Client: What chemical problem does this site pose? The target is a type II secretion system F family protein from an Armatimonadota bacterium, possibly one domain of it.

Target sequence: MTVSPTELDDFTRAFSSRVDSGESLTAVLGTLATTATNPTLSQAAADLVNDLRGGATLSQGMAKHPSVFDDEYRTVIRRGEATGRLDDALRILA

Starting binder, a 65-residue minibinder: MSEEELEFFKALAIYLYRRFGNPGYEKYKEKIEKMDAEEVIEELRKLFKQHGSEEDLEEIMRKVR

Predicted starting complex, target first:
């Protein structure tokens, strides 16, 4: 099942909002995995939780799901990681 | 502007171009990849102006250096 632009936008806004509230990445992604109605998005979020717990960066985990998070999306995320401003990166994408 | 910053601004331009519903993103991406820093920033100004968000670009530029 493909992820529509609207579904990704909704996911990204929820991601950004919850990170802004101070929740950890794994907590936010765990919640998004349970609330996303698109099963491809839900599975991607769940996989990201596992990847982060295993020591991968968010952009590294997202690279495993290129049909959801394209090259441009991941480049913005990678910049946020490199500068310590992932909250800003998510806000830009939202 | 560093290579990393330029890469970021190029990715942002391509992302916004597609998100705003513009056609032909593959050709647009090729065009962006050949641009220098001044060209990419001007392209971003056009994208934000088209969608009424020029203030957002100024903030982004300040935050990423």

Consultant: The site mixes greasy side chains, such as the target's Val76, Ile92 and Leu93, with acids and arginines. A binder has to cover the former without stranding the charges, and this one approaches with its first and fourth helices. All structures and binding changes here are computed predictions, not measurements.

Client: Where does the variant with aspartate in place of the binder's Glu4 land relative to the starting design?

Consultant: On par, by prediction. Either acid only grazes the target's Arg79, so the start remains the working design.

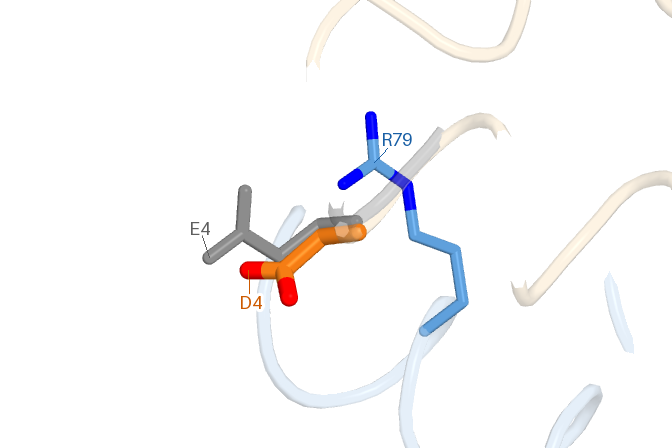
Aspartate in place of Glu4 near target Arg79, with the old side chain gray, the new one orange and target residues blue. Dashes in these pictures mark polar contacts in a single prediction; the text follows the consensus of the predictions, so the two can differ.

Client: Is tyrosine in place of Arg18 likely to harm binding?

Consultant: No, it is likely neutral. Salt bridges to the target's Asp70 and Glu72 give way to a hydrogen bond with Asp70 and packing against Glu72, and the binder shifts. The new contacts may offset the lost charge. Arg18 stays.

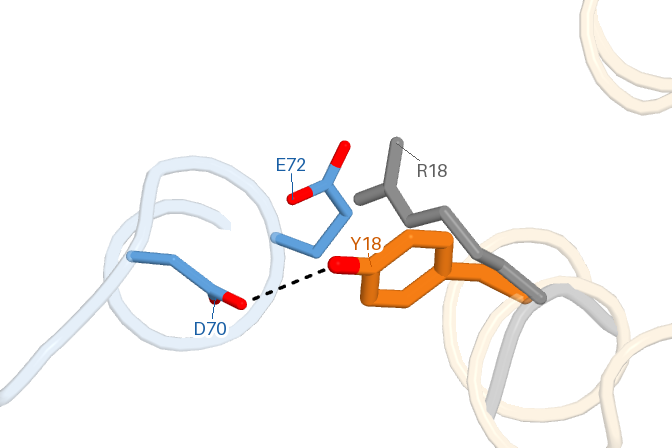
Tyrosine in place of Arg18 by target Asp70 and Glu72, with the old binder overlaid on the new pose.

Client: What is the expected effect of leucine in place of Arg19?

Consultant: It is expected to weaken binding sharply. Arg19 forms a salt bridge with the target's Asp9 and hydrogen bonds to the backbone of its Leu93 and Ala94. Leucine's side chain can do neither, and no reliable pose emerges.

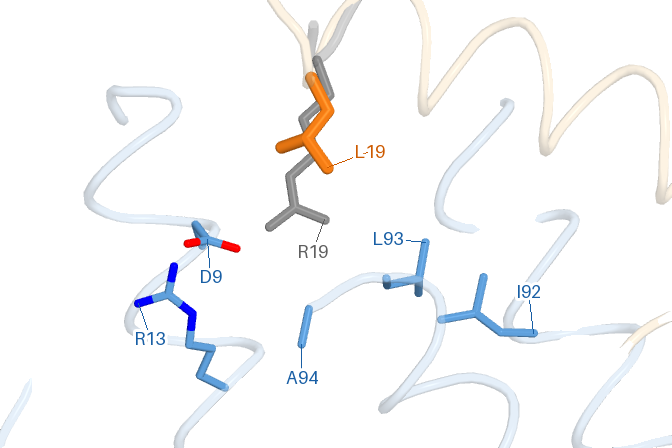
Leucine in place of Arg19, with target Asp9, Leu93 and Ala94.

Client: Does glutamine in place of Glu4, with tryptophan in place of Arg19, retain, exceed or fall short of the working design's binding?

Consultant: It falls far short in the prediction, with no trustworthy placement. Glu4 hardly touches the target, so losing Arg19's polar contacts is the likelier cause, though the pairing leaves that open.

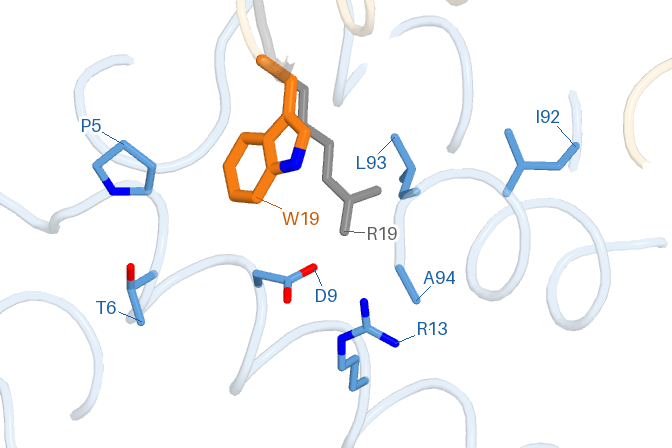
Tryptophan in place of Arg19, with target Asp9, Arg13, Leu93 and Ala94.

Client: Where does tyrosine in place of Arg19, plus leucine in place of Ile60, land?

Consultant: Far below the working design, as modelled. Leu60 rests on the target's Ile92 just as isoleucine does, but Tyr19 merely brushes the target's Asp9, Arg13 and Ala94. Its hydroxyl seems a poor substitute for a positive charge.

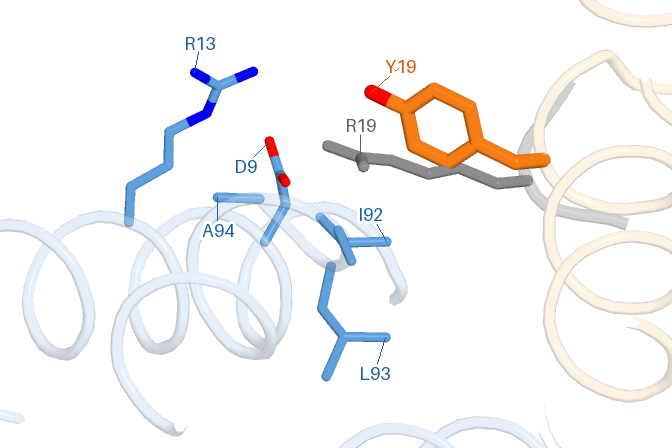
Tyrosine in place of Arg19, with target Asp9, Arg13 and Ala94.

Client: Is lysine in place of Arg18 likely to be harmful?

Consultant: No, it is likely beneficial, and this becomes the working design. Lysine keeps both salt bridges and also packs against the target's Glu72. The binder shifts: its Glu5 trades the target's Arg79 for Arg85, and its Phe8 moves from the target's Val76 toward Gly80. Tyr18 gives a similar shift without a gain, so combining charge with packing may be what helps.

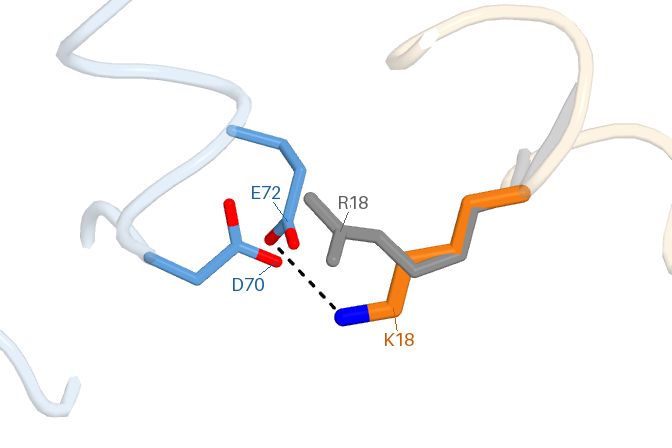
Lysine in place of Arg18 by target Asp70 and Glu72, with the old binder overlaid on the new pose.

Client: What should I expect from aspartate in place of Glu5 with glutamate in place of Arg19?

Consultant: Much weaker predicted binding. The pose moves, and Asp5 pairs with the target's Arg79 instead of Arg85. Glu19 loses the backbone hydrogen bonds and sets a negative charge beside the target's Asp9, plausibly turning attraction into repulsion.

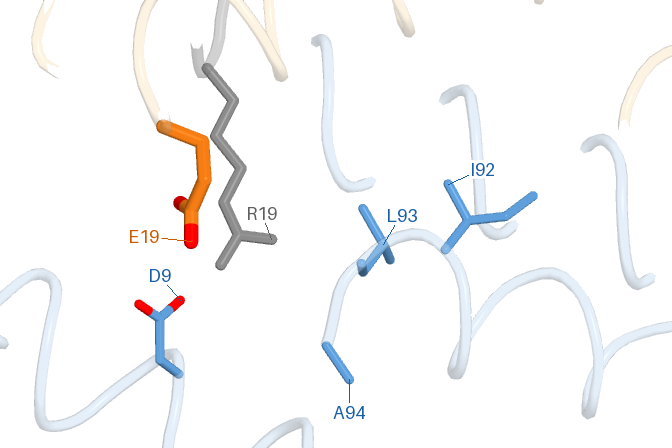
Glutamate in place of Arg19, with target Asp9, Leu93 and Ala94.

Client: Does proline in place of Leu12 retain, exceed or fall short of the working design's binding?

Consultant: It is computed to fall far short. Proline still touches the target's Val76 and Ile92, but the binder's Tyr15 loses its hydrogen bond to the backbone of target Leu93. Lacking an amide hydrogen, proline probably distorts the first helix.

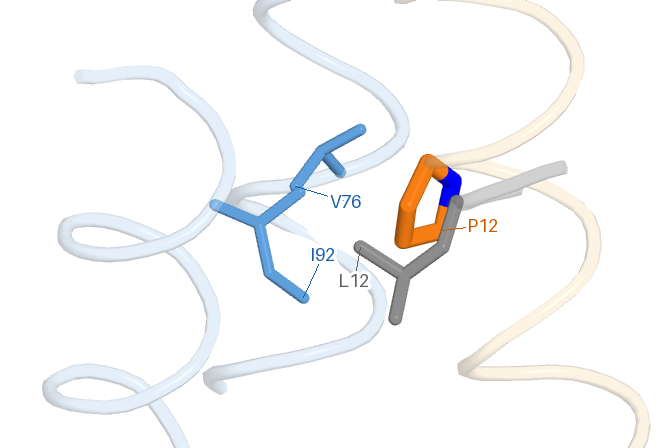
Proline in place of Leu12, with target Val76 and Ile92.

Client: Where does lysine in place of Glu4, with tyrosine in place of Phe8, land?

Consultant: About level in the prediction, so neither is kept. Lys4 remains peripheral. Tyr8 preserves the ring's packing against the target's Arg79, Gly80, Arg85 and Ala89, dropping Asp88 while adding a hydrogen bond to Ala89's backbone.

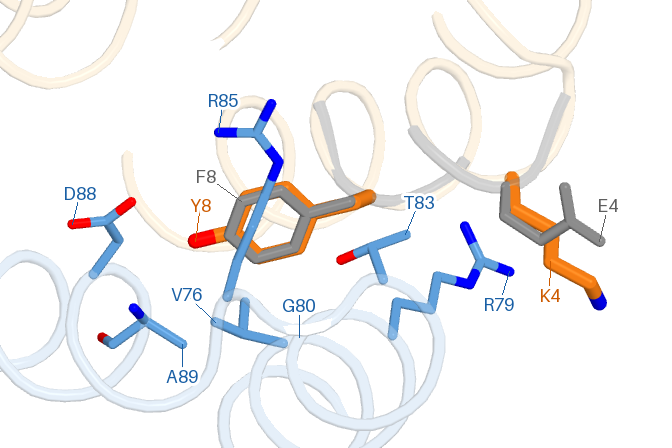
Tyrosine in place of Phe8 and lysine in place of Glu4, with target Arg79, Gly80, Thr83, Arg85 and Ala89.

Client: Is phenylalanine in place of Arg19 likely to hurt?

Consultant: Yes, it is likely very harmful. The ring finds no lasting contact, and the links to the target's Asp9, Leu93 and Ala94 disappear. Bulk apparently cannot replace them.

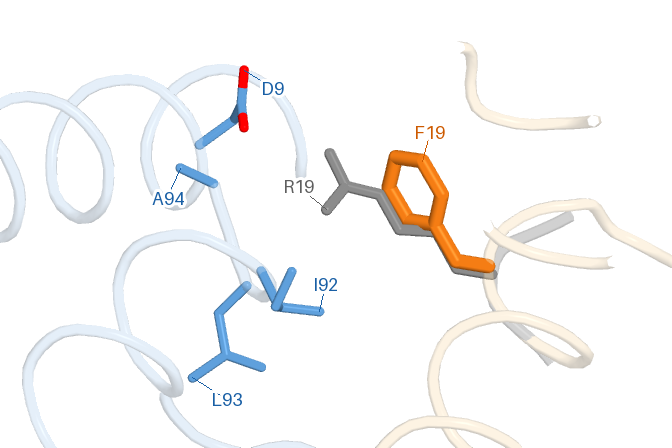
Phenylalanine in place of Arg19, with target Asp9, Leu93 and Ala94.

Client: What is the expected effect of tryptophan in place of Glu5 plus glutamate in place of Ala11?

Consultant: Binding is expected to drop steeply, and no dependable pose is found. Glu5's salt bridge to the target's Arg85 is given up, while Ala11 sits against its Thr75 and Val76, where a larger, charged group may not fit. Either substitution could be responsible.

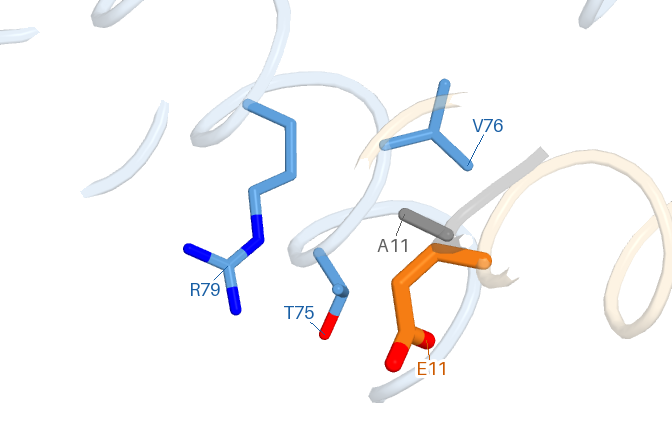
Glutamate in place of Ala11, with target Thr75, Val76 and Arg79.

Client: Does leucine in place of Asp56 retain, exceed or fall short of the working design's binding?

Consultant: It is predicted to retain it, and is not adopted. On the fourth helix, leucine packs against the target's Arg91 and Ile92, which aspartate only skims, and the binder's Glu59 gains a salt bridge to Arg91. Why these additions bring no benefit is unclear.

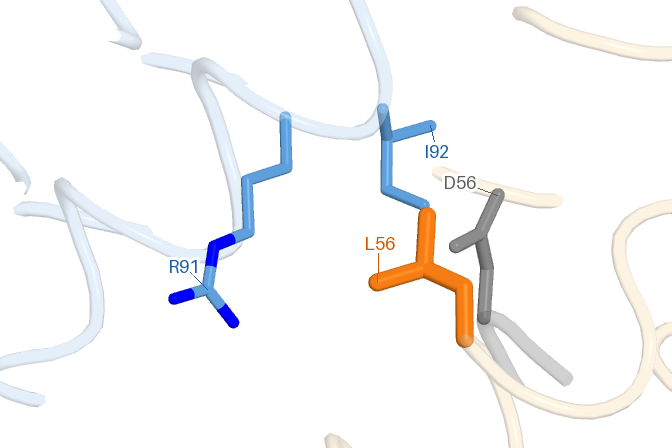
Leucine in place of Asp56, with target Arg91 and Ile92.

Client: Where does aspartate in place of Glu7, with glutamate in place of Tyr15, land?

Consultant: Far below, in the model, with no credible pose. Glu7 leans on the target's Arg79, while Tyr15 covers its Glu72, Tyr73, Val76 and Leu93 and hydrogen bonds to Leu93's backbone. Swapping that ring for an acid near Glu72 is the likelier cause, though it is not isolated.

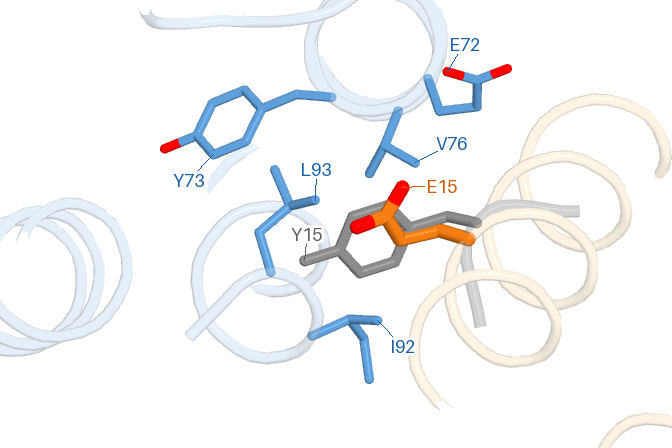
Glutamate in place of Tyr15, with target Glu72, Tyr73, Val76 and Leu93.

Client: Is aspartate in place of Glu7, with phenylalanine in place of Lys18, likely to be harmful?

Consultant: Yes, likely harmful. Asp7 adds a salt bridge and a backbone hydrogen bond with the target's Arg79, but Phe18 loses hold of the target's Asp70 and Glu72. That loss may dominate, since phenylalanine has neither lysine's charge nor tyrosine's hydroxyl.

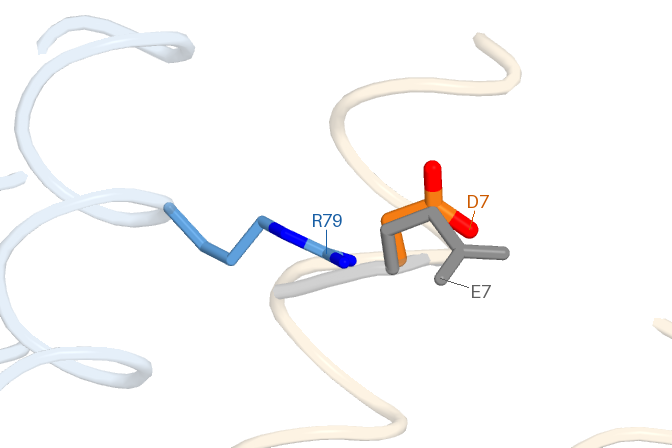
Aspartate in place of Glu7, with target Arg79.

Client: What is the expected effect of leucine in place of Glu5 plus methionine in place of Ser53?

Consultant: They are expected to enhance binding, and both enter the working design. Leu5 replaces the salt bridge to the target's Arg85 with packing, which an arginine's long hydrocarbon stem allows. Met53 just reaches the target's Ile92, where serine has no steady contact. The credit cannot be divided.

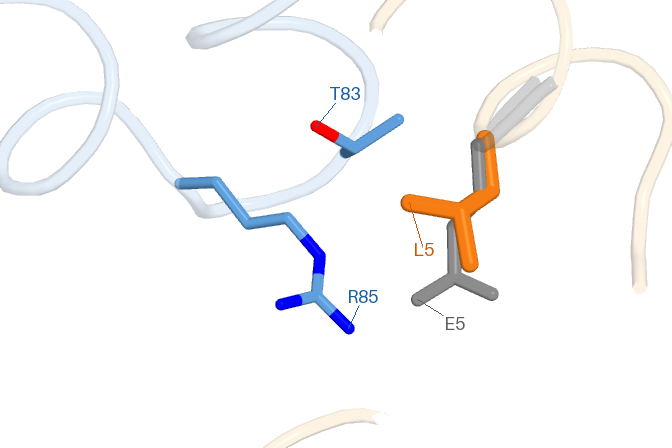
Leucine in place of Glu5, with target Thr83 and Arg85.

Client: Does phenylalanine in place of Ala11 retain, exceed or fall short of that design's binding?

Consultant: It falls far short, by prediction. The ring touches the target's Glu72 and Arg79 as well as Thr75 and Val76, but the binder's Glu7, Leu12 and Tyr15 each lose a packing contact. It probably props the helices apart.

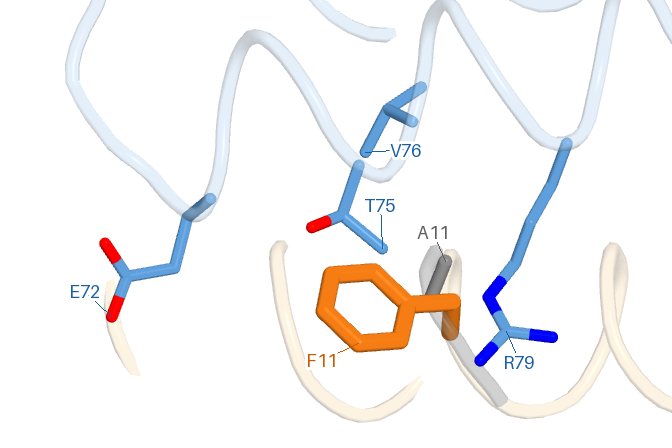
Phenylalanine in place of Ala11, with target Glu72, Thr75, Val76 and Arg79.

Client: Where does phenylalanine in place of Tyr25, with arginine in place of Lys63, land?

Consultant: Above the working design in the prediction, so both carry forward. Phe25, on the second helix, still packs against the target's Glu72 but loses the hydrogen bond. Arg63 keeps salt bridges to the target's Asp87 and Asp88, and adds packing and a backbone hydrogen bond with its Arg85, despite their like charges. Those contacts may explain the gain, but neither substitution is seen alone.

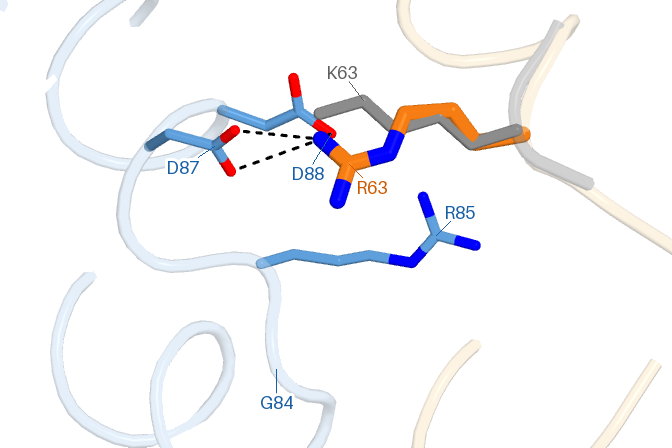
Arginine in place of Lys63, with target Arg85, Asp87 and Asp88.

Client: Is aspartate in place of Glu4, with lysine in place of Arg19, likely to do harm?

Consultant: No, it is likely neutral, and the working design stands. Position 4 stays at the fringe, and lysine reproduces arginine's links to the target's Asp9, Leu93 and Ala94. A positive hydrogen-bond donor seems to be what counts.

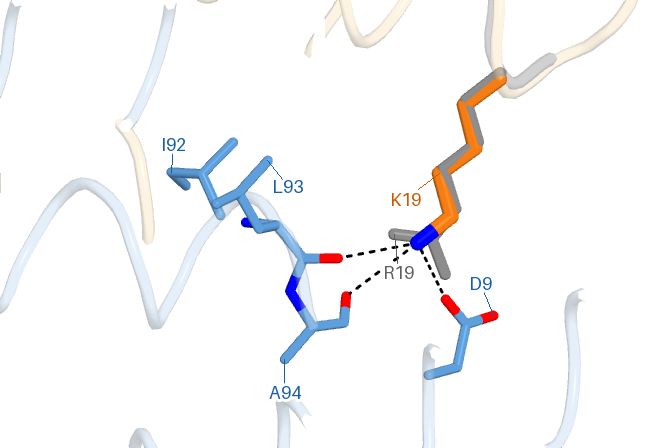
Lysine in place of Arg19, with target Asp9, Leu93 and Ala94.

Client: Which design is best overall?

Consultant: The one carrying Leu5, Lys18, Phe25, Met53 and Arg63. Its modelled interface is confident, and it is predicted to bind far better than the start.

Final sequence: MSEELLEFFKALAIYLYKRFGNPGFEKYKEKIEKMDAEEVIEELRKLFKQHGMEEDLEEIMRRVR

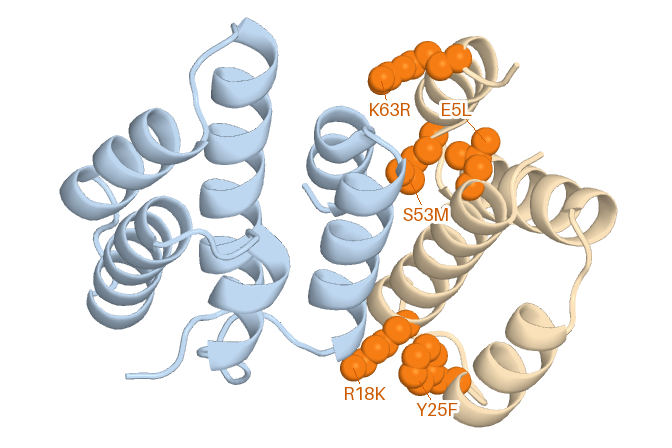
The final complex, with the target pale blue, the binder pale orange and side chains that differ from the start as orange spheres.

Client: What does this target want from a binder?

Consultant: The predictions favor an intact first helix with a nonpolar face: an aromatic ring at binder position 8, small alanine at 11, and Leu12 and Tyr15 over the target's Val76, Ile92 and Leu93. Positive charges flank it, with arginine or lysine at 19 for the target's Asp9 and terminal backbone, and lysine at 18 for its Asp70 and Glu72. Leu5 with Met53, and Phe25 with Arg63, are favored as pairs, while positions 4 and 56 look tolerant.

The predictions argue against uncharged or acidic residues at 19, bulk at 11, proline at 12 and, less certainly, an acid at 15 or phenylalanine at 18.